Engineer: The target is a tyrosine-type recombinase/integrase from Gammaproteobacteria.

Target sequence: MQNPDIAPEMRLFSPDGERLYLTSEERRRFLDASALESPSERMFCHVLHYSGCRPSEVLAISPRRVMINDSAIVIHSLKKHKTDQQGRLKQAQYRSVPVPPFLIEHLDLVFGLRLLLRRELNADSPLWPMSRPTAYRLVKRVMGRAGIVGAQATGKGLRHGFGVQLTHRCRCMLLAS

Starting minibinder: MKKYSEEEKEDFEREFIESLIDLVENPDDEDLFNKFQFHANRYFYHGEKYDSYEQMIDEGFKVAREYFKKKRKQ

The two are predicted to dock like this:
Amino acid sequence: MQNPDIAPEMRLFSPDGERLYLTSEERRRFLDASALESPSERMFCHVLHYSGCRPSEVLAISPRRVMINDSAIVIHSLKKHKTDQQGRLKQAQYRSVPVPPFLIEHLDLVFGLRLLLRRELNADSPLWPMSRPTAYRLVKRVMGRAGIVGAQATGKGLRHGFGVQLTHRCRCMLLAS
Amino acid sequence: MKKYSEEEKEDFEREFIESLIDLVENPDDEDLFNKFQFHANRYFYHGEKYDSYEQMIDEGFKVAREYFKKKRKQ
């Protein structure tokens, strides 16, 4: 942290030197702390953890997007900018995100996914009817219960612990090659 | 719950390594990041070779490093 004016591309830390990602231990504590939430809200936290998706992406998950037999969830990618550098609209994108099989079974247990899909009951409706602000408050509440305090205590911190560190390692390897 | 053959698990490993190499060559490409995340998650959660996600990632970078060493010699 000897060169703060150059550090903006160092996305692991804030300008004040605060860590922006959760450690493995903090992620485990986040899962443990989610146990006190309702089954529905607990599953939201578990999906965030295992998928590494943005909270807004998890909020869009419907029964039809849960690929039970493949143990994966189809995510509508939410890009920061809907246009490219030329101002053209970017194509909406979907991606498959593999998750542990037990998470799929827990989601089915909580939401009755197989029944919803068999009877076509709300199969395209989001599993969680909460707003983005409500979802962020849920994450903050669980982080607080887990004793996770600081800039990393966000849905971004959950995602950044994997994504930002990975990007940094890739850049370091490319420069050394 | 689907079970995977040893051949499928070997494919998981290969695709994980290939997607990591691609991402190293273009670290800021969001599509390559998402592709890598798919293969890494599948290799870890469905391949079940490693006890730790971080261990799997570390081994992947070791293999990628050797790939780039050989490429640099050409």

Analyst: Every structure, and the effect of every sequence change, is computed rather than measured.

Engineer: The binder's Phe33 rests against Gly163 and Leu166 on a target helix. Where does F33W land relative to the starting design, our first reference?

Analyst: Below it in the predictions. Tryptophan keeps both partners and the binder's Glu30 gains a salt bridge to target Lys79, but the binder's Pro27 loses target Cys170. The larger ring may nudge the neighboring loop away.

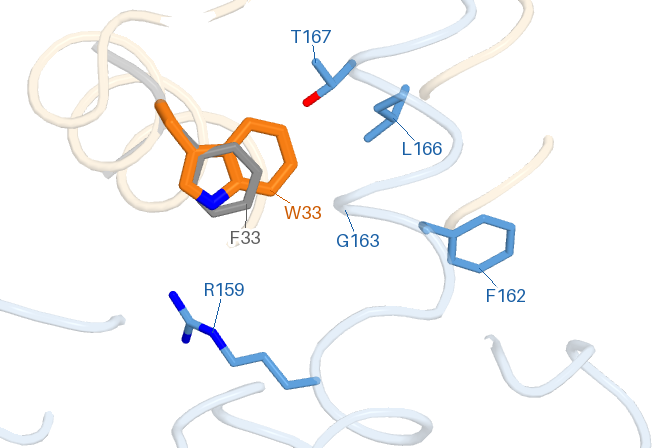
F33W beside target Phe162, Gly163 and Leu166, with the old side chain gray, the new one orange and target residues blue. The close-ups each come from a single predicted structure, whose polar contacts are dashed; the text follows the consensus of the predictions, so the two can differ.

Engineer: Asp31, in the binder's second helix, only grazes target Lys79 and Gln93. Would you label D31Q a gain, a loss or neutral?

Analyst: Neutral for predicted binding, so the reference stays. Glutamine finds no lasting partner, suggesting that the charge here contributes little.

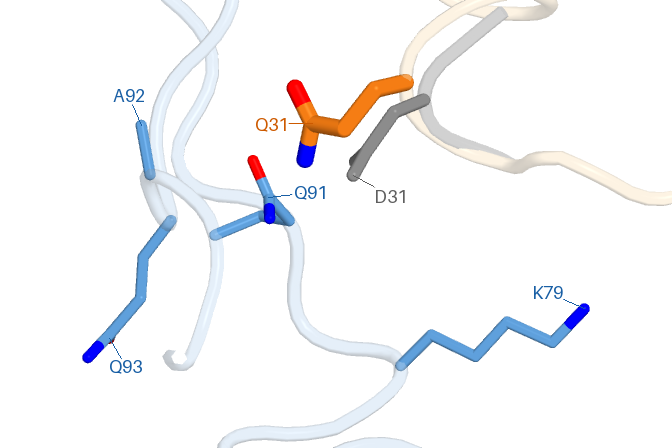
D31Q near target Lys79 and Gln93.

Engineer: Asp28, in a binder loop, forms a salt bridge with target Arg171. How does D28G change affinity?

Analyst: It probably lowers it, according to the prediction. Glycine merely brushes target Asp5, Ile6 and Ala7. The binder's Phe33 picks up target Met10, but its Pro27 loses Cys170 and its Glu30 sits near the like-charged target Glu9. Losing the bridge and loosening the loop could both contribute.

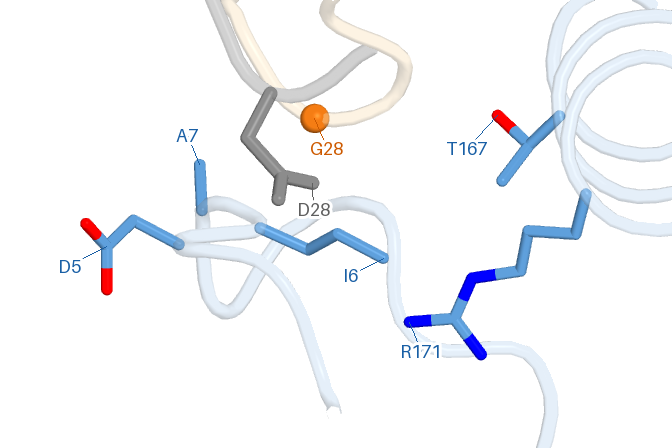
D28G with target Asp5, Ile6, Ala7 and Arg171.

Engineer: The binder's Asn34 lies against Arg95 on a target strand. Would N34Y leave it binding any differently?

Analyst: Yes, it is predicted to bind more strongly, and this mutant becomes the reference. The partner is still Arg95, but an aromatic ring plausibly offers a broader surface for arginine's long chain and flat, charged tip.

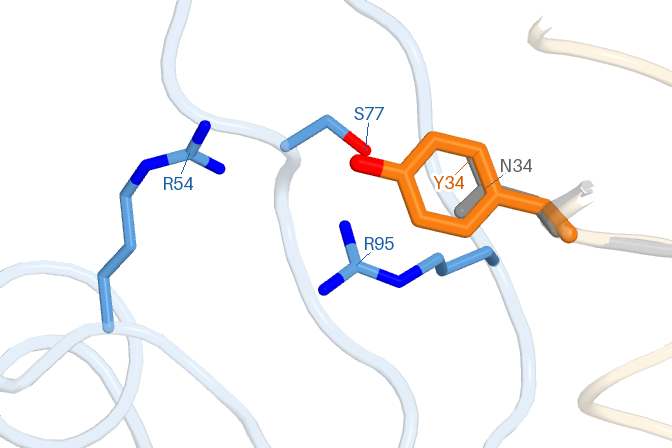
N34Y beside target Arg95, Arg54 and Ser77.

Engineer: The binder's Asp28 pairs with target Arg171, and its Tyr45 sits against target Tyr50, Val99 and Pro100. If we introduce D28S and Y45F together, should we expect improvement?

Analyst: No, expect a large decline. Serine hydrogen-bonds to Arg171 in place of the salt bridge, while phenylalanine trades Tyr50 for target Pro98. The binder's Arg72 also loses a hydrogen bond to the backbone of target Ala176. The lost charge is a suspect, but this mutant cannot separate the substitutions.

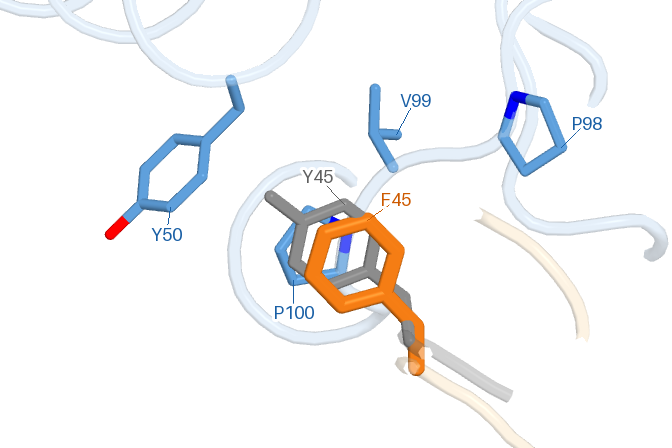
Y45F, from the double mutant, with target Tyr50, Pro98, Val99 and Pro100.

Engineer: The binder's Met1 touches target Pro101 and Glu105, and its Arg42 leans on target Pro98. How does M1F with R42P stack up against the reference?

Analyst: Far behind in predicted binding, with no reliable placement on the target from which to read contacts. Proline may disrupt the second helix, since it cannot donate a backbone hydrogen bond, but neither substitution is isolated.

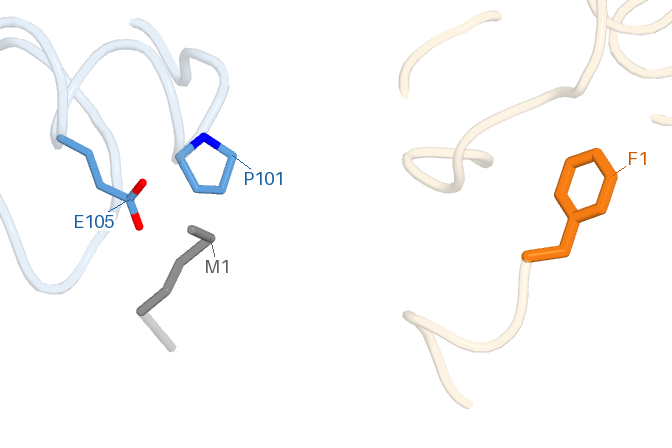
M1F near target Pro101 and Glu105, with the mutant laid onto the earlier design's pose.

Engineer: Where does Y45F alone land, given the binder tyrosine's contacts with target Tyr50, Val99 and Pro100?

Analyst: On par in the predictions, so Tyr45 stays. Phenylalanine keeps all those partners, and the binder's His46 adds target Pro101. The hydroxyl seems dispensable, which points to D28S, alone or in combination, as the cause of that pair's decline.

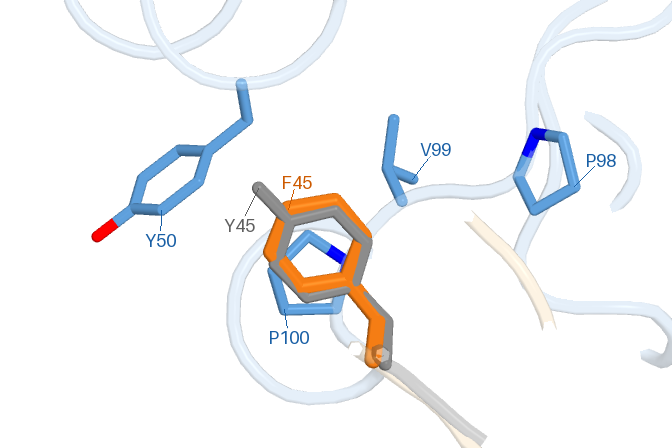
Y45F against target Tyr50, Val99 and Pro100.

Engineer: The binder's His46 touches target Ser71 and hydrogen-bonds to the backbone of Ser71 and Val99. Is H46F a gain, a loss or neutral?

Analyst: A predicted loss. Phenylalanine contacts target Ser71, Pro98 and Pro101 but cannot make those hydrogen bonds. New contacts elsewhere, including a salt bridge from the binder's Asp31 to target Lys79, apparently do not compensate. This exposed backbone seems to need a polar partner.

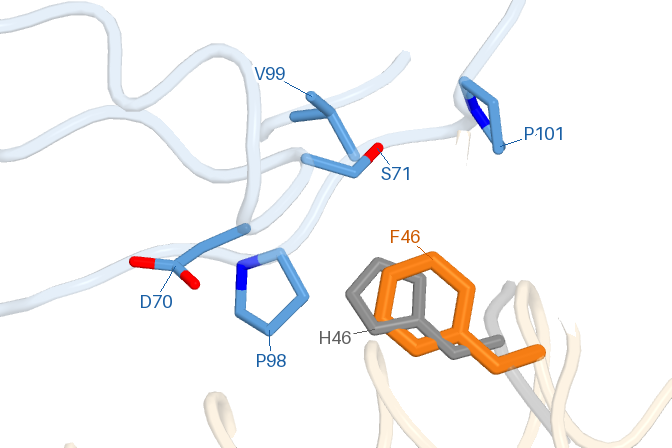
H46F among target Ser71, Pro98, Val99 and Pro101.

Engineer: Back to the binder's Phe33, on target Gly163 and Leu166. What does F33H do to affinity?

Analyst: It probably leaves predicted affinity unchanged, so Phe33 stays. Histidine instead touches target Thr167 and hydrogen-bonds to it, which may offset the lost nonpolar contact.

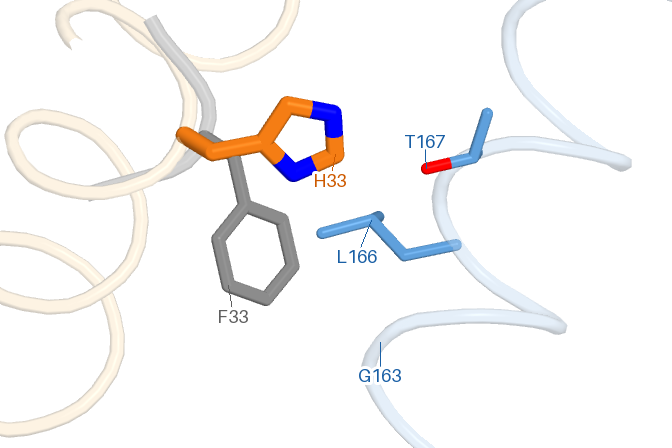
F33H with target Gly163, Leu166 and Thr167.

Engineer: The binder's Phe38 covers target Ser96 and Pro98, and its Glu54, in the third helix, hydrogen-bonds to target Ser24. Would F38L with E54D bind any differently?

Analyst: Yes, far more weakly in the prediction. Both new residues keep those partners, and the only loss is between the binder's Phe68 and target Ser177. The contacts don't explain so large a drop.

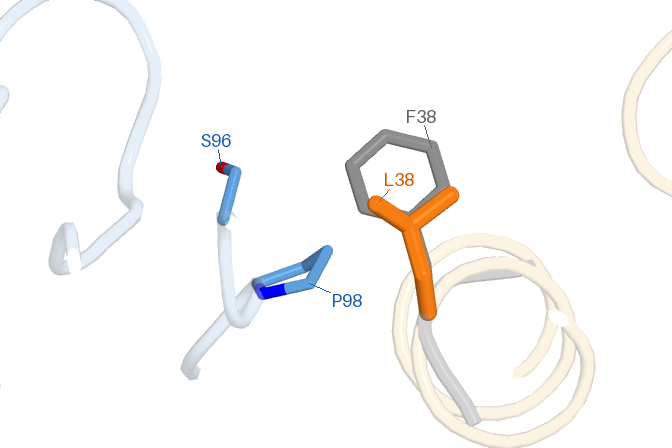
F38L, from the double mutant, beside target Ser96 and Pro98.

Engineer: With the binder's Met1 on target Pro101 and Glu105, and its Phe33 on Gly163 and Leu166, should we expect improvement from M1Y plus F33L?

Analyst: No, expect no meaningful change, and the reference stays. Tyrosine keeps only Pro101, while leucine turns to target Met10. The binder's Ala40 gains target Phe162, but contacts with target Leu174, Ala176 and Ser177 disappear. An aromatic first residue seems tolerable here, adding to the suspicion of R42P earlier.

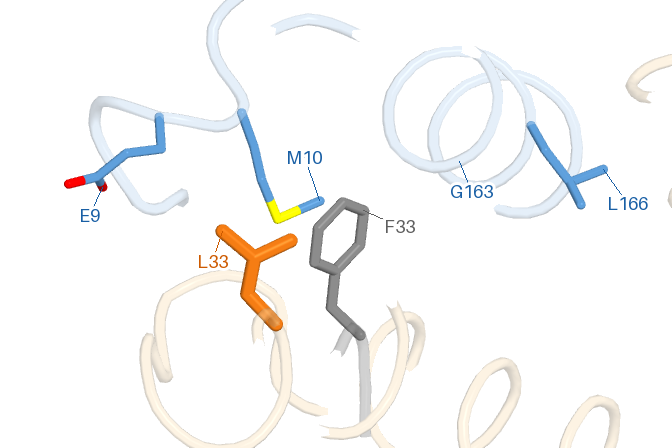
F33L, from the double mutant, with target Met10, Gly163 and Leu166.

Engineer: How does E54D alone stack up, shortening the binder side chain that hydrogen-bonds to target Ser24?

Analyst: Roughly level in predicted binding, so Glu54 stays. Aspartate still reaches Ser24. That implicates F38L in the earlier drop, though the pair could interact. A flat ring may suit the target's Pro98 better than branched leucine does.

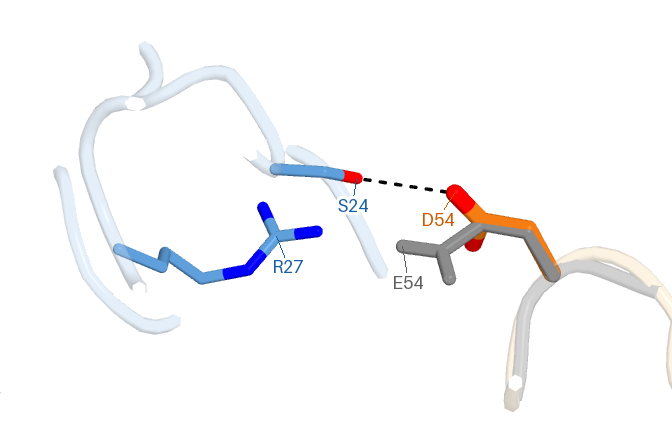
E54D near target Ser24 and Arg27.

Engineer: In the binder's third helix, Val63 has no consistent target contact and Arg65 lies against target Met173. Where does V63A with R65E land?

Analyst: Above the reference in the predictions, so both substitutions carry forward. Alanine has no steady partner either, and glutamate only skims Met173. The binder's His46 gains target Pro101, while its Arg72 loses the hydrogen bond to Ala176. These contacts don't explain the gain. Alanine favors helices, and glutamate might suit the arginine-bearing target helix, but neither can be credited separately.

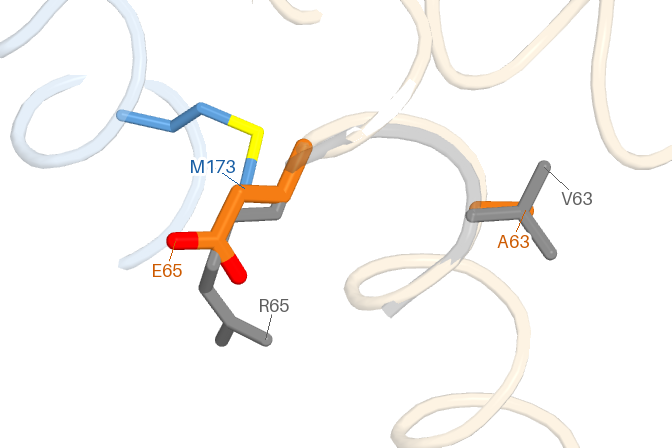
R65E and V63A, shown with target Met173.

Engineer: The binder's Asp58 forms a salt bridge with target Arg169. Is D58Y a gain, a loss or neutral?

Analyst: A large predicted loss. Tyrosine makes no sustained contact with the target. Unlike Arg95, this arginine seems to need an opposite charge, and a ring at this position does not replace it.

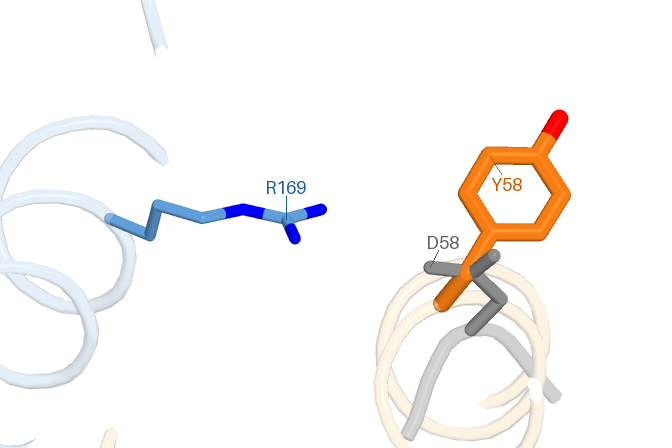
D58Y beside target Arg169.

Engineer: The binder's Tyr34 rests on target Arg95. How does Y34F change affinity?

Analyst: Probably not at all, by the prediction, so Tyr34 stays. Phenylalanine also lies against Arg95, suggesting that the ring, rather than the hydroxyl, supplies the advantage over asparagine.

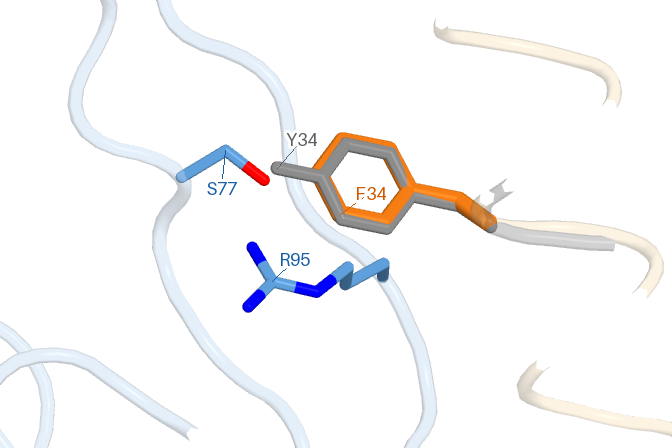
Y34F near target Arg95 and Ser77.

Engineer: Which design is best overall?

Analyst: The one carrying N34Y, V63A and R65E. It is predicted to bind far better than the start, with a confidently modelled interface.

Final sequence: MKKYSEEEKEDFEREFIESLIDLVENPDDEDLFYKFQFHANRYFYHGEKYDSYEQMIDEGFKAAEEYFKKKRKQ

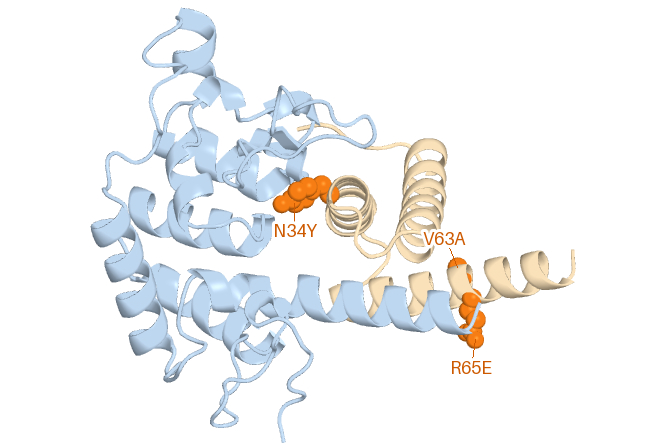
The final complex, with the target pale blue, the binder pale orange and side chains that differ from the start as orange spheres.

Engineer: What does this target want from a binder?

Analyst: The predictions favor coverage of two surfaces. On the target's helical stretch from Phe162 to Leu174, the binder lays Leu23, Val24, Pro27, Phe33, Phe36, Tyr53, Ile57, Phe61 and Phe68, although of these only position 33 is probed. Flanking that nonpolar patch, acidic side chains are favored at binder positions 28 and 58, facing target Arg171 and Arg169.

Along the target's strand and loop from Arg95 to Pro101, the predictions favor aromatic rings at binder positions 34 and 45, with the hydroxyl optional, and probably at 38. Position 46 does better with histidine, which hydrogen-bonds to the target backbone. Ala63 and Glu65 are favored as a pair, while positions 1, 31, 33 and 54 allow some variation.

They argue against removing either of those acidic anchors, placing tryptophan at 33 or phenylalanine at 46, and, less certainly, shrinking Phe38 to leucine or putting proline at 42.